# A minibinder for the aspartate carbamoyltransferase regulatory chain

The target is the regulatory chain of aspartate carbamoyltransferase, an enzyme of pyrimidine biosynthesis, from Methanosphaera stadtmanae. The site considered here takes in beta strands, a neighbouring helix and the loops around them.

Target sequence: MTKSELKVKRIKNGTVIDHITANRSLNILNMLKLPDDETAIMVAINVESSDMGRKDIIKIEGRELSQDEVDKLVLLAPQATLNIIRDYQNIRKSHLHLMDEITDVVTCSNPNCITNSNEPIQKRFAVQNKQPITLRCYYCERTMEYDDIESQF

Starting binder, 67 residues: QSNEERIQELNKGQKQVEVIFRPGDDPEEARSALVEPIRSLERGKLTVDVARAIAEKYGVREFRIRQ

Predicted structure:
């Protein structure tokens, strides 16, 4: 065992999701539909972090996230950083940012909400609280919490 | 340094878990291999016995506990 492997193995190309709230990596994997039978991944759970005390890290070999996946990731891990790796180098680092209003990423959990009808109404939610996340629907005022959000992905 | 000494040192400090999934691994068993470590870590209870049980139960080829 070498010193270069003390925490998390480096990847040649792909994506590193860093600064995930500790013990939340499974929720992120579920949203990404990972693991699958084509993609190598490494998950480090409860790693020491100077910024958060403890964190999770997900490394995904040979894959970059779509904008749809990033929009969902913001809701599940708003403090995370998204790193694109090419040839063992971090070529882009993006800090996720949870806005005060969310549109169209999730559906309202109230089946009677007007936004769940056949009408083309944009789904809008106020971020009532960021941690723990709570969304309030602009139309029916139903609130959704982390589990209500994560279960849609 | 023996494996027993390394395990004892990990039990004295906070634990981290590293899981590696490779193409061809069963995705459902791989996801299941994460559940037990997360539950153990939520309250700081990951131990050598828990790690061994997880490795045996799921047959995870690259499951490691590190500080």
């Amino acid at each position: 065992m070498t010193k270069s492997e003390l925490k998390v193995k480096r990847i040649k190309n792909g994506t590193v999701i860093d600064h995930i709230t500790a013990n939340r990596s499974l929720n992120i994997l579920n949203m990404l539909k990972l693991p699958d039978d084509e993609t190598a991944i490494m998950v480090a759970i409860n790693v020491e972090s100077s910024d958060m005390g403890r964190k999770d890290i997900i490394k995904i070999e040979g894959r970059e996230l779509s904008q749809d996946e990033v929009d969902k990731l913001v809701l599940l891990a708003p403090q995370a950083t998204l790193n694109i790796i090419r040839d063992y180098q971090n070529i882009r680092k993006s800090h996720l940012h949870l806005m005060d209003e969310i549109t169209d990423v999730v559906t309202c959990s109230n089946p009677n909400c007007i936004t769940n009808s056949n009408e083309p109404i944009q789904k809008r939610f106020a971020v009532q609280n960021k941690q723990p996340i709570t969304l309030r629907c602009y139309y029916c005022e139903r609130t959704m919490e982390y589990d209500d959000i994560e279960s849609q992905f | 340094q023996s494996n027993e000494e390394r395990i004892q040192e990990l039990n004295k400090g906070q634990k981290q878990v590293e899981v590696i999934f490779r193409p061809g691994d069963d995705p459902e068993e791989a996801r299941s291999a994460l559940v037990e470590p997360i539950r153990s870590l939520e309250r700081g209870k990951l131990t050598v016995d828990v790690a061994r049980a997880i490795a045996e139960k799921y047959g995870v080829r690259e499951f490691r506990i590190r500080q």

Every structure and outcome that follows is computed, and none is measured. Each round edits the best design so far and is judged against it.

1. What does I20V do in the binder's first strand? It is predicted to be beneficial, and it is carried forward. The starting design cannot be placed on the target with confidence, whereas this variant can, with Val20 resting against target Met42. Valine keeps the branched, nonpolar character that suits a strand and a methionine neighbour. Why one carbon fewer should help is unclear from the contacts.

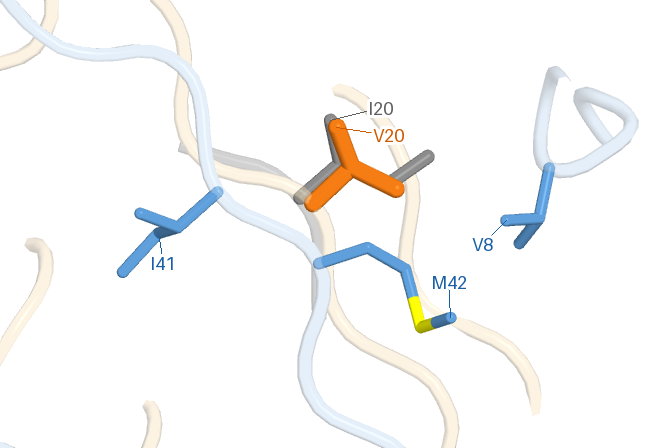
The I20V edit, with the old side chain in gray, the new one in orange, and target Val8, Ile41 and Met42 in blue. In every panel, a dashed line is a polar contact in that particular model; the text counts only contacts that most of the models share.

2. How does P27V fare in the binder's second helix? It is predicted to be severely damaging, so proline stays. Pro27 lies against Asp36 and Asp37 in a target loop, and with valine the model finds no reliable binding arrangement. Proline's ring restricts the backbone, and that restraint may be what positions this part of the helix against the loop.

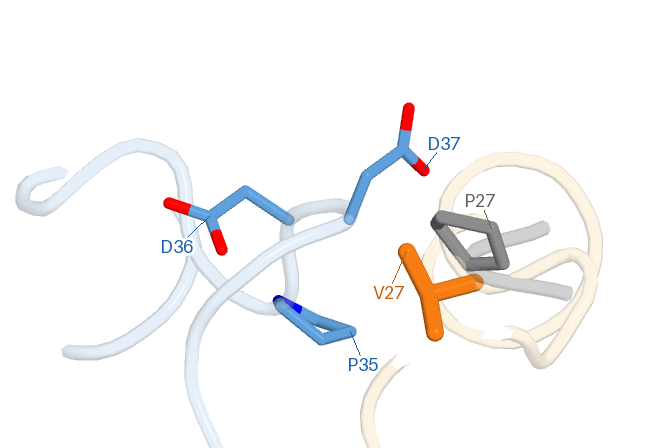
The P27V edit beside target Pro35, Asp36 and Asp37.

3. What happens when E18Y puts an aromatic ring on the first strand? The variant is predicted to bind more weakly and is set aside. Binder Glu18 touches target Val8, but the tyrosine version has no dependable placement. A nonpolar neighbour does not guarantee room for a ring, and glutamate may fit better because it is slimmer and more flexible.

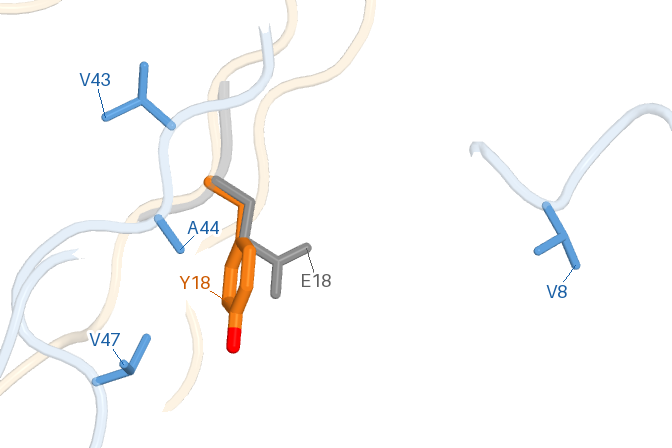
The E18Y edit with target Val8, Val43, Ala44 and Val47.

4. What of two aspartates, K15D+E42D, one in the loop before the first strand and one in the second helix? The pair is predicted to be deleterious and is dropped. Beforehand, binder Lys15 hydrogen-bonds through its backbone to target Asn46, and binder Glu42 touches target Asn23. Afterwards the binder's position is uncertain. Either the charge reversal at 15 or the shorter reach at 42 could be responsible.

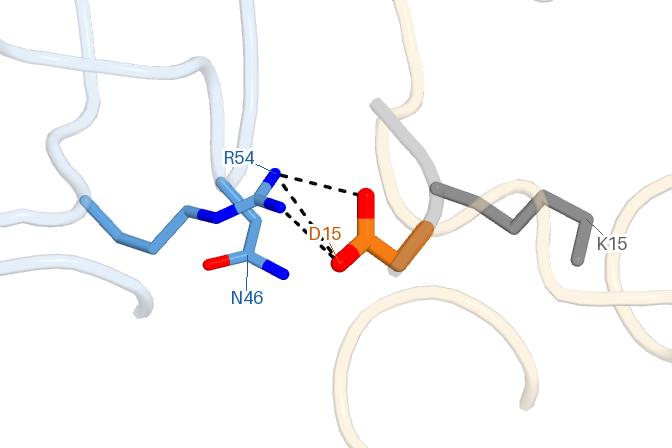
The K15D edit near target Asn46 and Arg54.

5. How does K15L+V17Q affect the same loop and the strand that follows? It is predicted to be strongly deleterious, and neither edit is kept. Binder Val17 pairs backbone to backbone with target Ile45 and also packs against it, next to the bond from binder Lys15 to target Asn46. The variant yields no trustworthy complex. Polar glutamine may be a poor partner for isoleucine, though the leucine could share the blame.

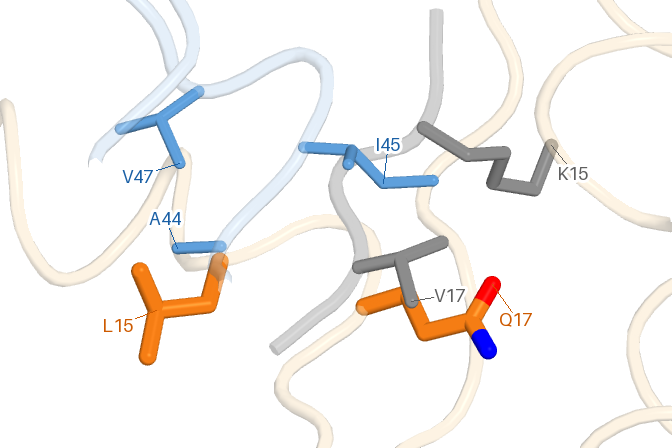
The K15L+V17Q edits with target Ala44, Ile45 and Val47.

6. What follows from I38W in the second helix? Binding is predicted to be weaker, so isoleucine remains. Binder Ile38 sits against target Asn23 and Ile45, bridging a helix and a strand of the target. With tryptophan there is no convincing docked structure, which suggests that the double ring is too bulky for this space.

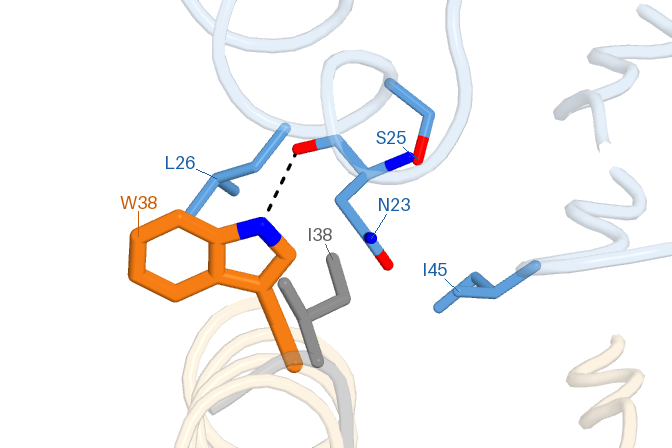
The I38W edit among target Asn23, Ser25, Leu26 and Ile45.

7. And K15P+Q16A, where the loop enters the first strand? This variant is predicted to bind much more tightly and becomes the best design so far. Pro15 retains the backbone hydrogen bond to target Asn46, and Ala16 touches target Val47 as glutamine did. Nearby, binder Gln8 gains hydrogen bonds to the backbones of target Met52 and Arg54 and leans on Arg54, while the side chain of binder Gln14 lets go of that arginine. Proline may stiffen the loop in a useful shape, and alanine may ease the fit, but their contributions cannot be separated.

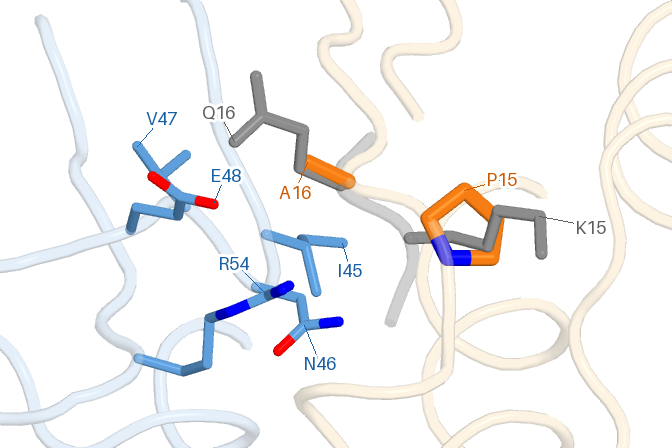
The K15P+Q16A edits with target Ile45, Asn46, Val47, Glu48 and Arg54.

8. What does R66H change in the binder's second strand? It is predicted to be neutral and is not adopted. Arg66 only grazes target Glu5 and Val47, while histidine settles against target Leu6. Packing also shifts elsewhere, with binder Val17 meeting target Ile45 and binder Arg31 meeting target Leu26. New contacts in a model need not add up to a better design.

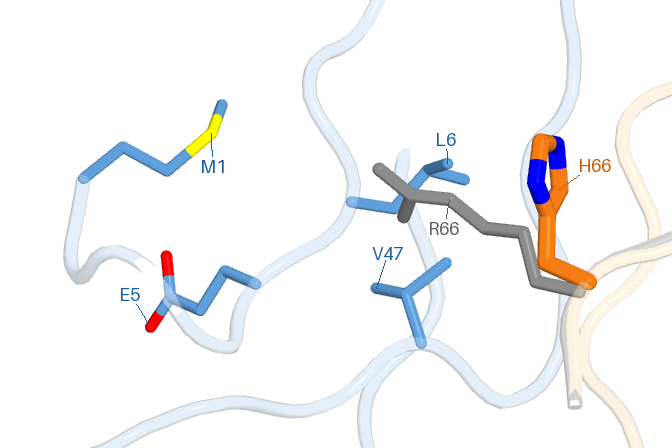
The R66H edit near target Met1, Glu5, Leu6 and Val47.

9. Where does Q14Y+I38N, in the loop and the second helix, leave us? It is predicted to be highly damaging and is discarded. Tyr14 preserves the backbone hydrogen bonds to target Asn46 and Arg54. Asn38 still touches target Asn23 but loses Ile45, and binder Asn11 loses hydrogen bonds to target Asn23 and Asn46. Gains elsewhere, including a bond from binder Glu42 to target Asn23, do not compensate. Taken with round 6, this suggests that position 38 prefers a medium nonpolar side chain, although the tyrosine may also contribute.

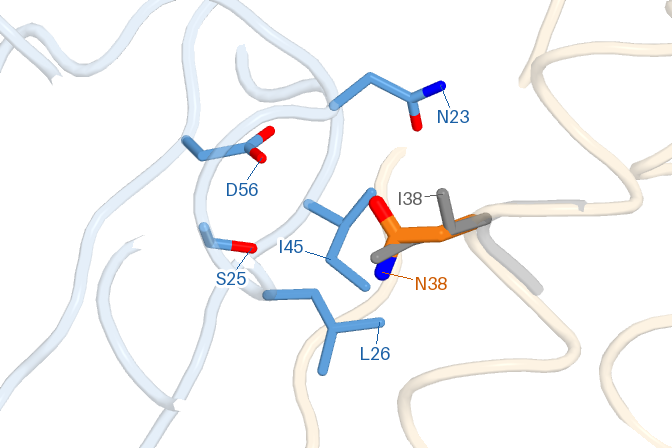
The I38N edit with target Asn23, Ser25, Leu26, Ile45 and Asp56.

10. How is L41Y received, one turn further along the second helix? It is predicted to be tolerated, without a gain, and leucine stays. Leu41 contacts target Asn23 and Asn46. Tyrosine keeps both, reaches target Ile45 and hydrogen-bonds to its backbone. Meanwhile binder Ile38 loses touch with target Asn23, among other shifts, so the gains and losses may cancel.

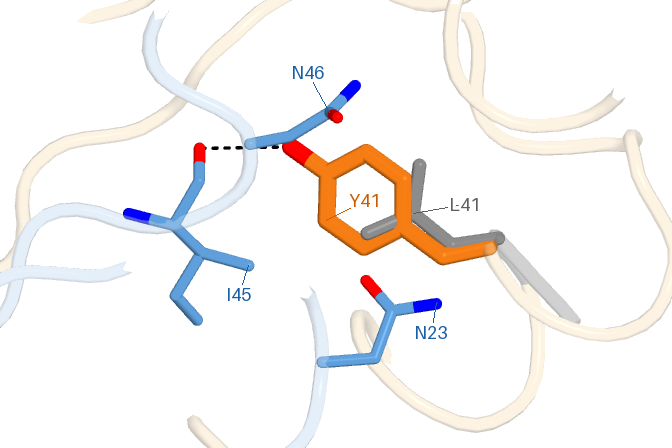
The L41Y edit beside target Asn23, Ile45 and Asn46.

11. What is the effect of K12Q, which removes a positive charge from the first helix? Predicted binding is about the same, and the edit is left behind. Lysine and glutamine both hydrogen-bond to target Arg54 through the binder's main chain. Either residue can supply that bond, which probably explains why the exchange matters little.

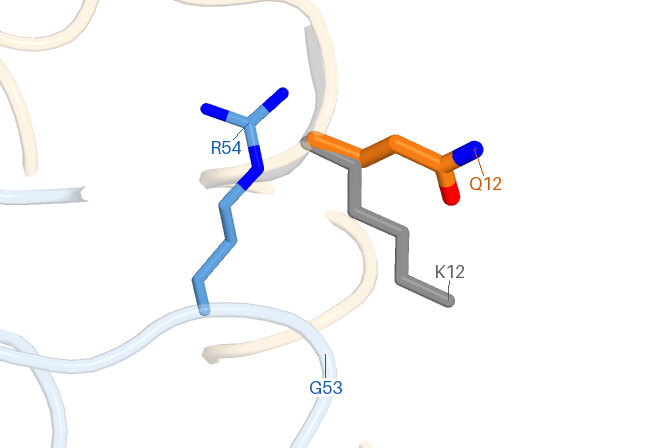
The K12Q edit next to target Gly53 and Arg54.

12. Returning to the first strand, what does V20F do? The edit is predicted to be neutral, so valine is retained. Phenylalanine maintains the contact with target Met42 and adds target Lys9, while binder Gly24 gains a backbone hydrogen bond with target Asp37. Since a large ring is accommodated here, valine's advantage over isoleucine in round 1 is unlikely to be simply a matter of size.

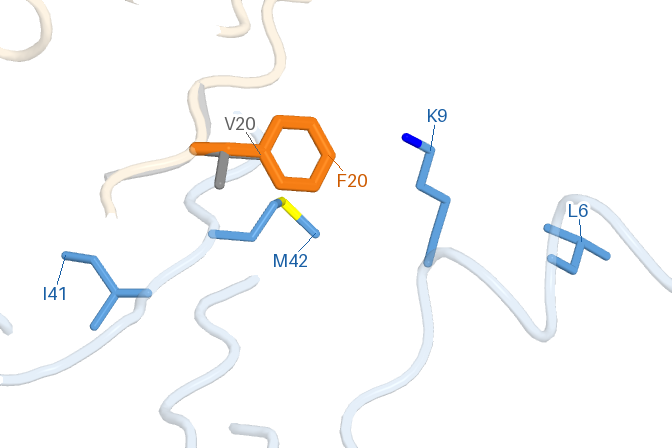
The V20F edit with target Leu6, Lys9, Ile41 and Met42.

13. What about Q67F, at the binder's C-terminus? It is predicted to be tolerated but brings no advantage, and it is not kept. Neither glutamine nor phenylalanine holds a consistent contact with the target. A few contacts appear elsewhere, such as binder Glu4 against target Gln131 and Pro132, but the ring itself seems to have no surface to bury against.

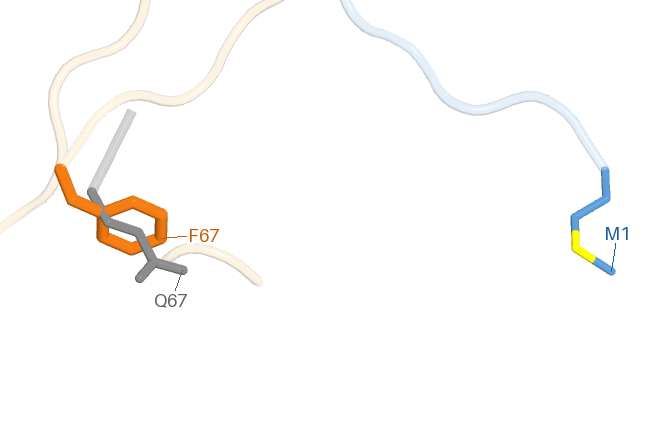
The Q67F edit with target Met1.

14. How does the first strand respond to V19I? The edit is predicted to be slightly beneficial and joins the best design so far. Both residues make the same main-chain hydrogen bonding with target Val43, and both are beta-branched and well suited to a strand. The extra carbon may fill space a little better, but the contacts do not explain the small gain.

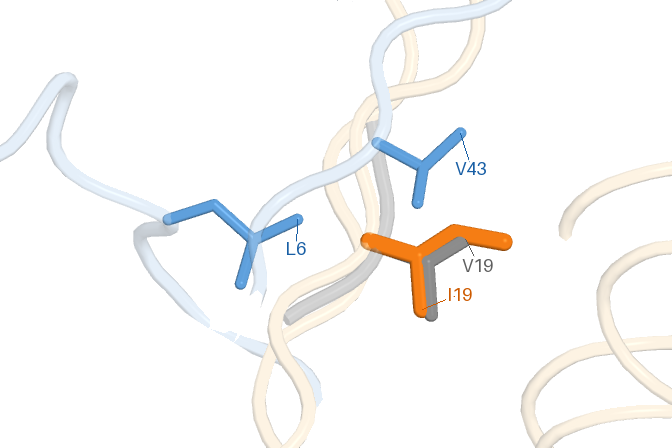
The V19I edit near target Leu6 and Val43.

15. What if I19V+F63Y restores that valine and adds a hydroxyl in the second strand? The combination is predicted to be neutral, so Ile19 and Phe63 remain. Position 19 pairs with target Val43 as before. Phe63 only brushes target Lys3, and tyrosine finds no lasting partner. The result fits a small difference between valine and isoleucine, though the tyrosine could be masking it.

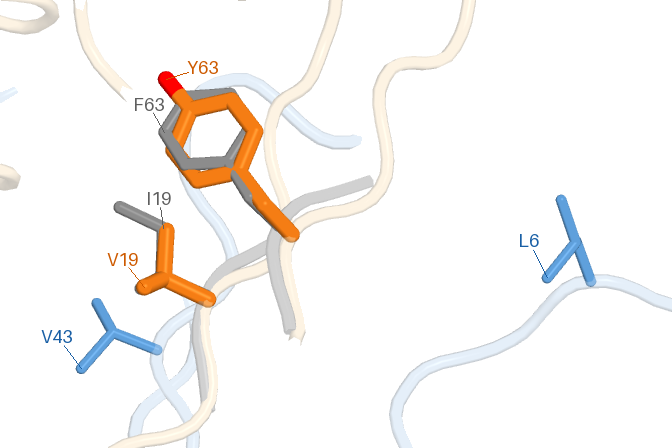
The I19V+F63Y edits with target Leu6 and Val43.

16. What comes of P37L, within the second helix? It is predicted to be advantageous and is carried forward. Pro37 makes no stable contact with the target, whereas leucine packs against target Ile45. Binder Leu34 and Ile38 also gain contact with target Leu26, while binder Leu41 loses target Asn23. Leucine offers nonpolar surface and restores a backbone hydrogen-bond donor, so it may improve both packing and helix shape. Compare round 2: the value of a proline depends on where it sits.

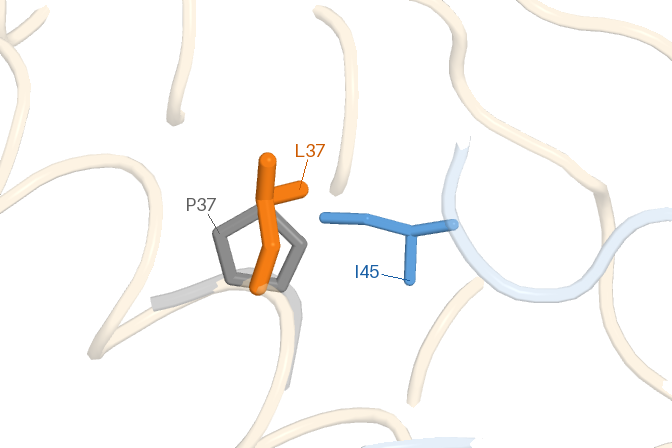
The P37L edit beside target Ile45.

The best design overall comes from round 16 and carries K15P+Q16A+V19I+I20V+P37L. It is predicted to bind far more tightly than the start, and its interface is modelled with confidence.

Final sequence: QSNEERIQELNKGQPAVEIVFRPGDDPEEARSALVELIRSLERGKLTVDVARAIAEKYGVREFRIRQ

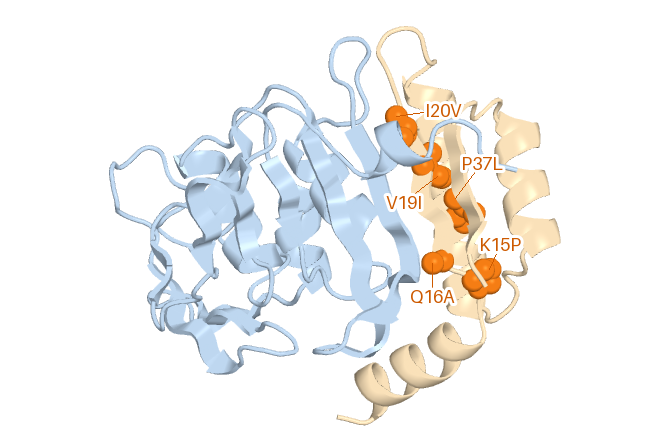
The whole final complex, with the target in pale blue, the binder in pale orange and the side chains that differ from the start as orange spheres.

So what does this target want from a binder? The predictions favor a strand that pairs with the target's own, with binder Val17, Ile19 and Phe21 hydrogen-bonded to the backbones of target Ile45, Val43 and Ile41. Nonpolar side chains suit these positions, and valine or phenylalanine at binder position 20 covers target Met42. Leading into the strand, proline at 15 and alanine at 16 are favored as a pair. Around them, the side chains of binder Gln8 and Asn11 and the backbone at 12, 14 and 15 form a polar network with target Asn23, Asn46, Met52 and Arg54.

The predictions also favor a helix with medium aliphatic side chains at 34, 37 and 38, covering target Leu26, Val43 and Ile45, and with proline at 27 against the target's acidic loop. They argue against valine at binder position 27, tyrosine at 18 and tryptophan at 38. Polar residues at 17 and 38 also look risky, as do aspartates at 15 and 42, although that evidence comes only from paired edits. The substitutions tried at 12, 41, 63, 66 and 67 offer little predicted gain.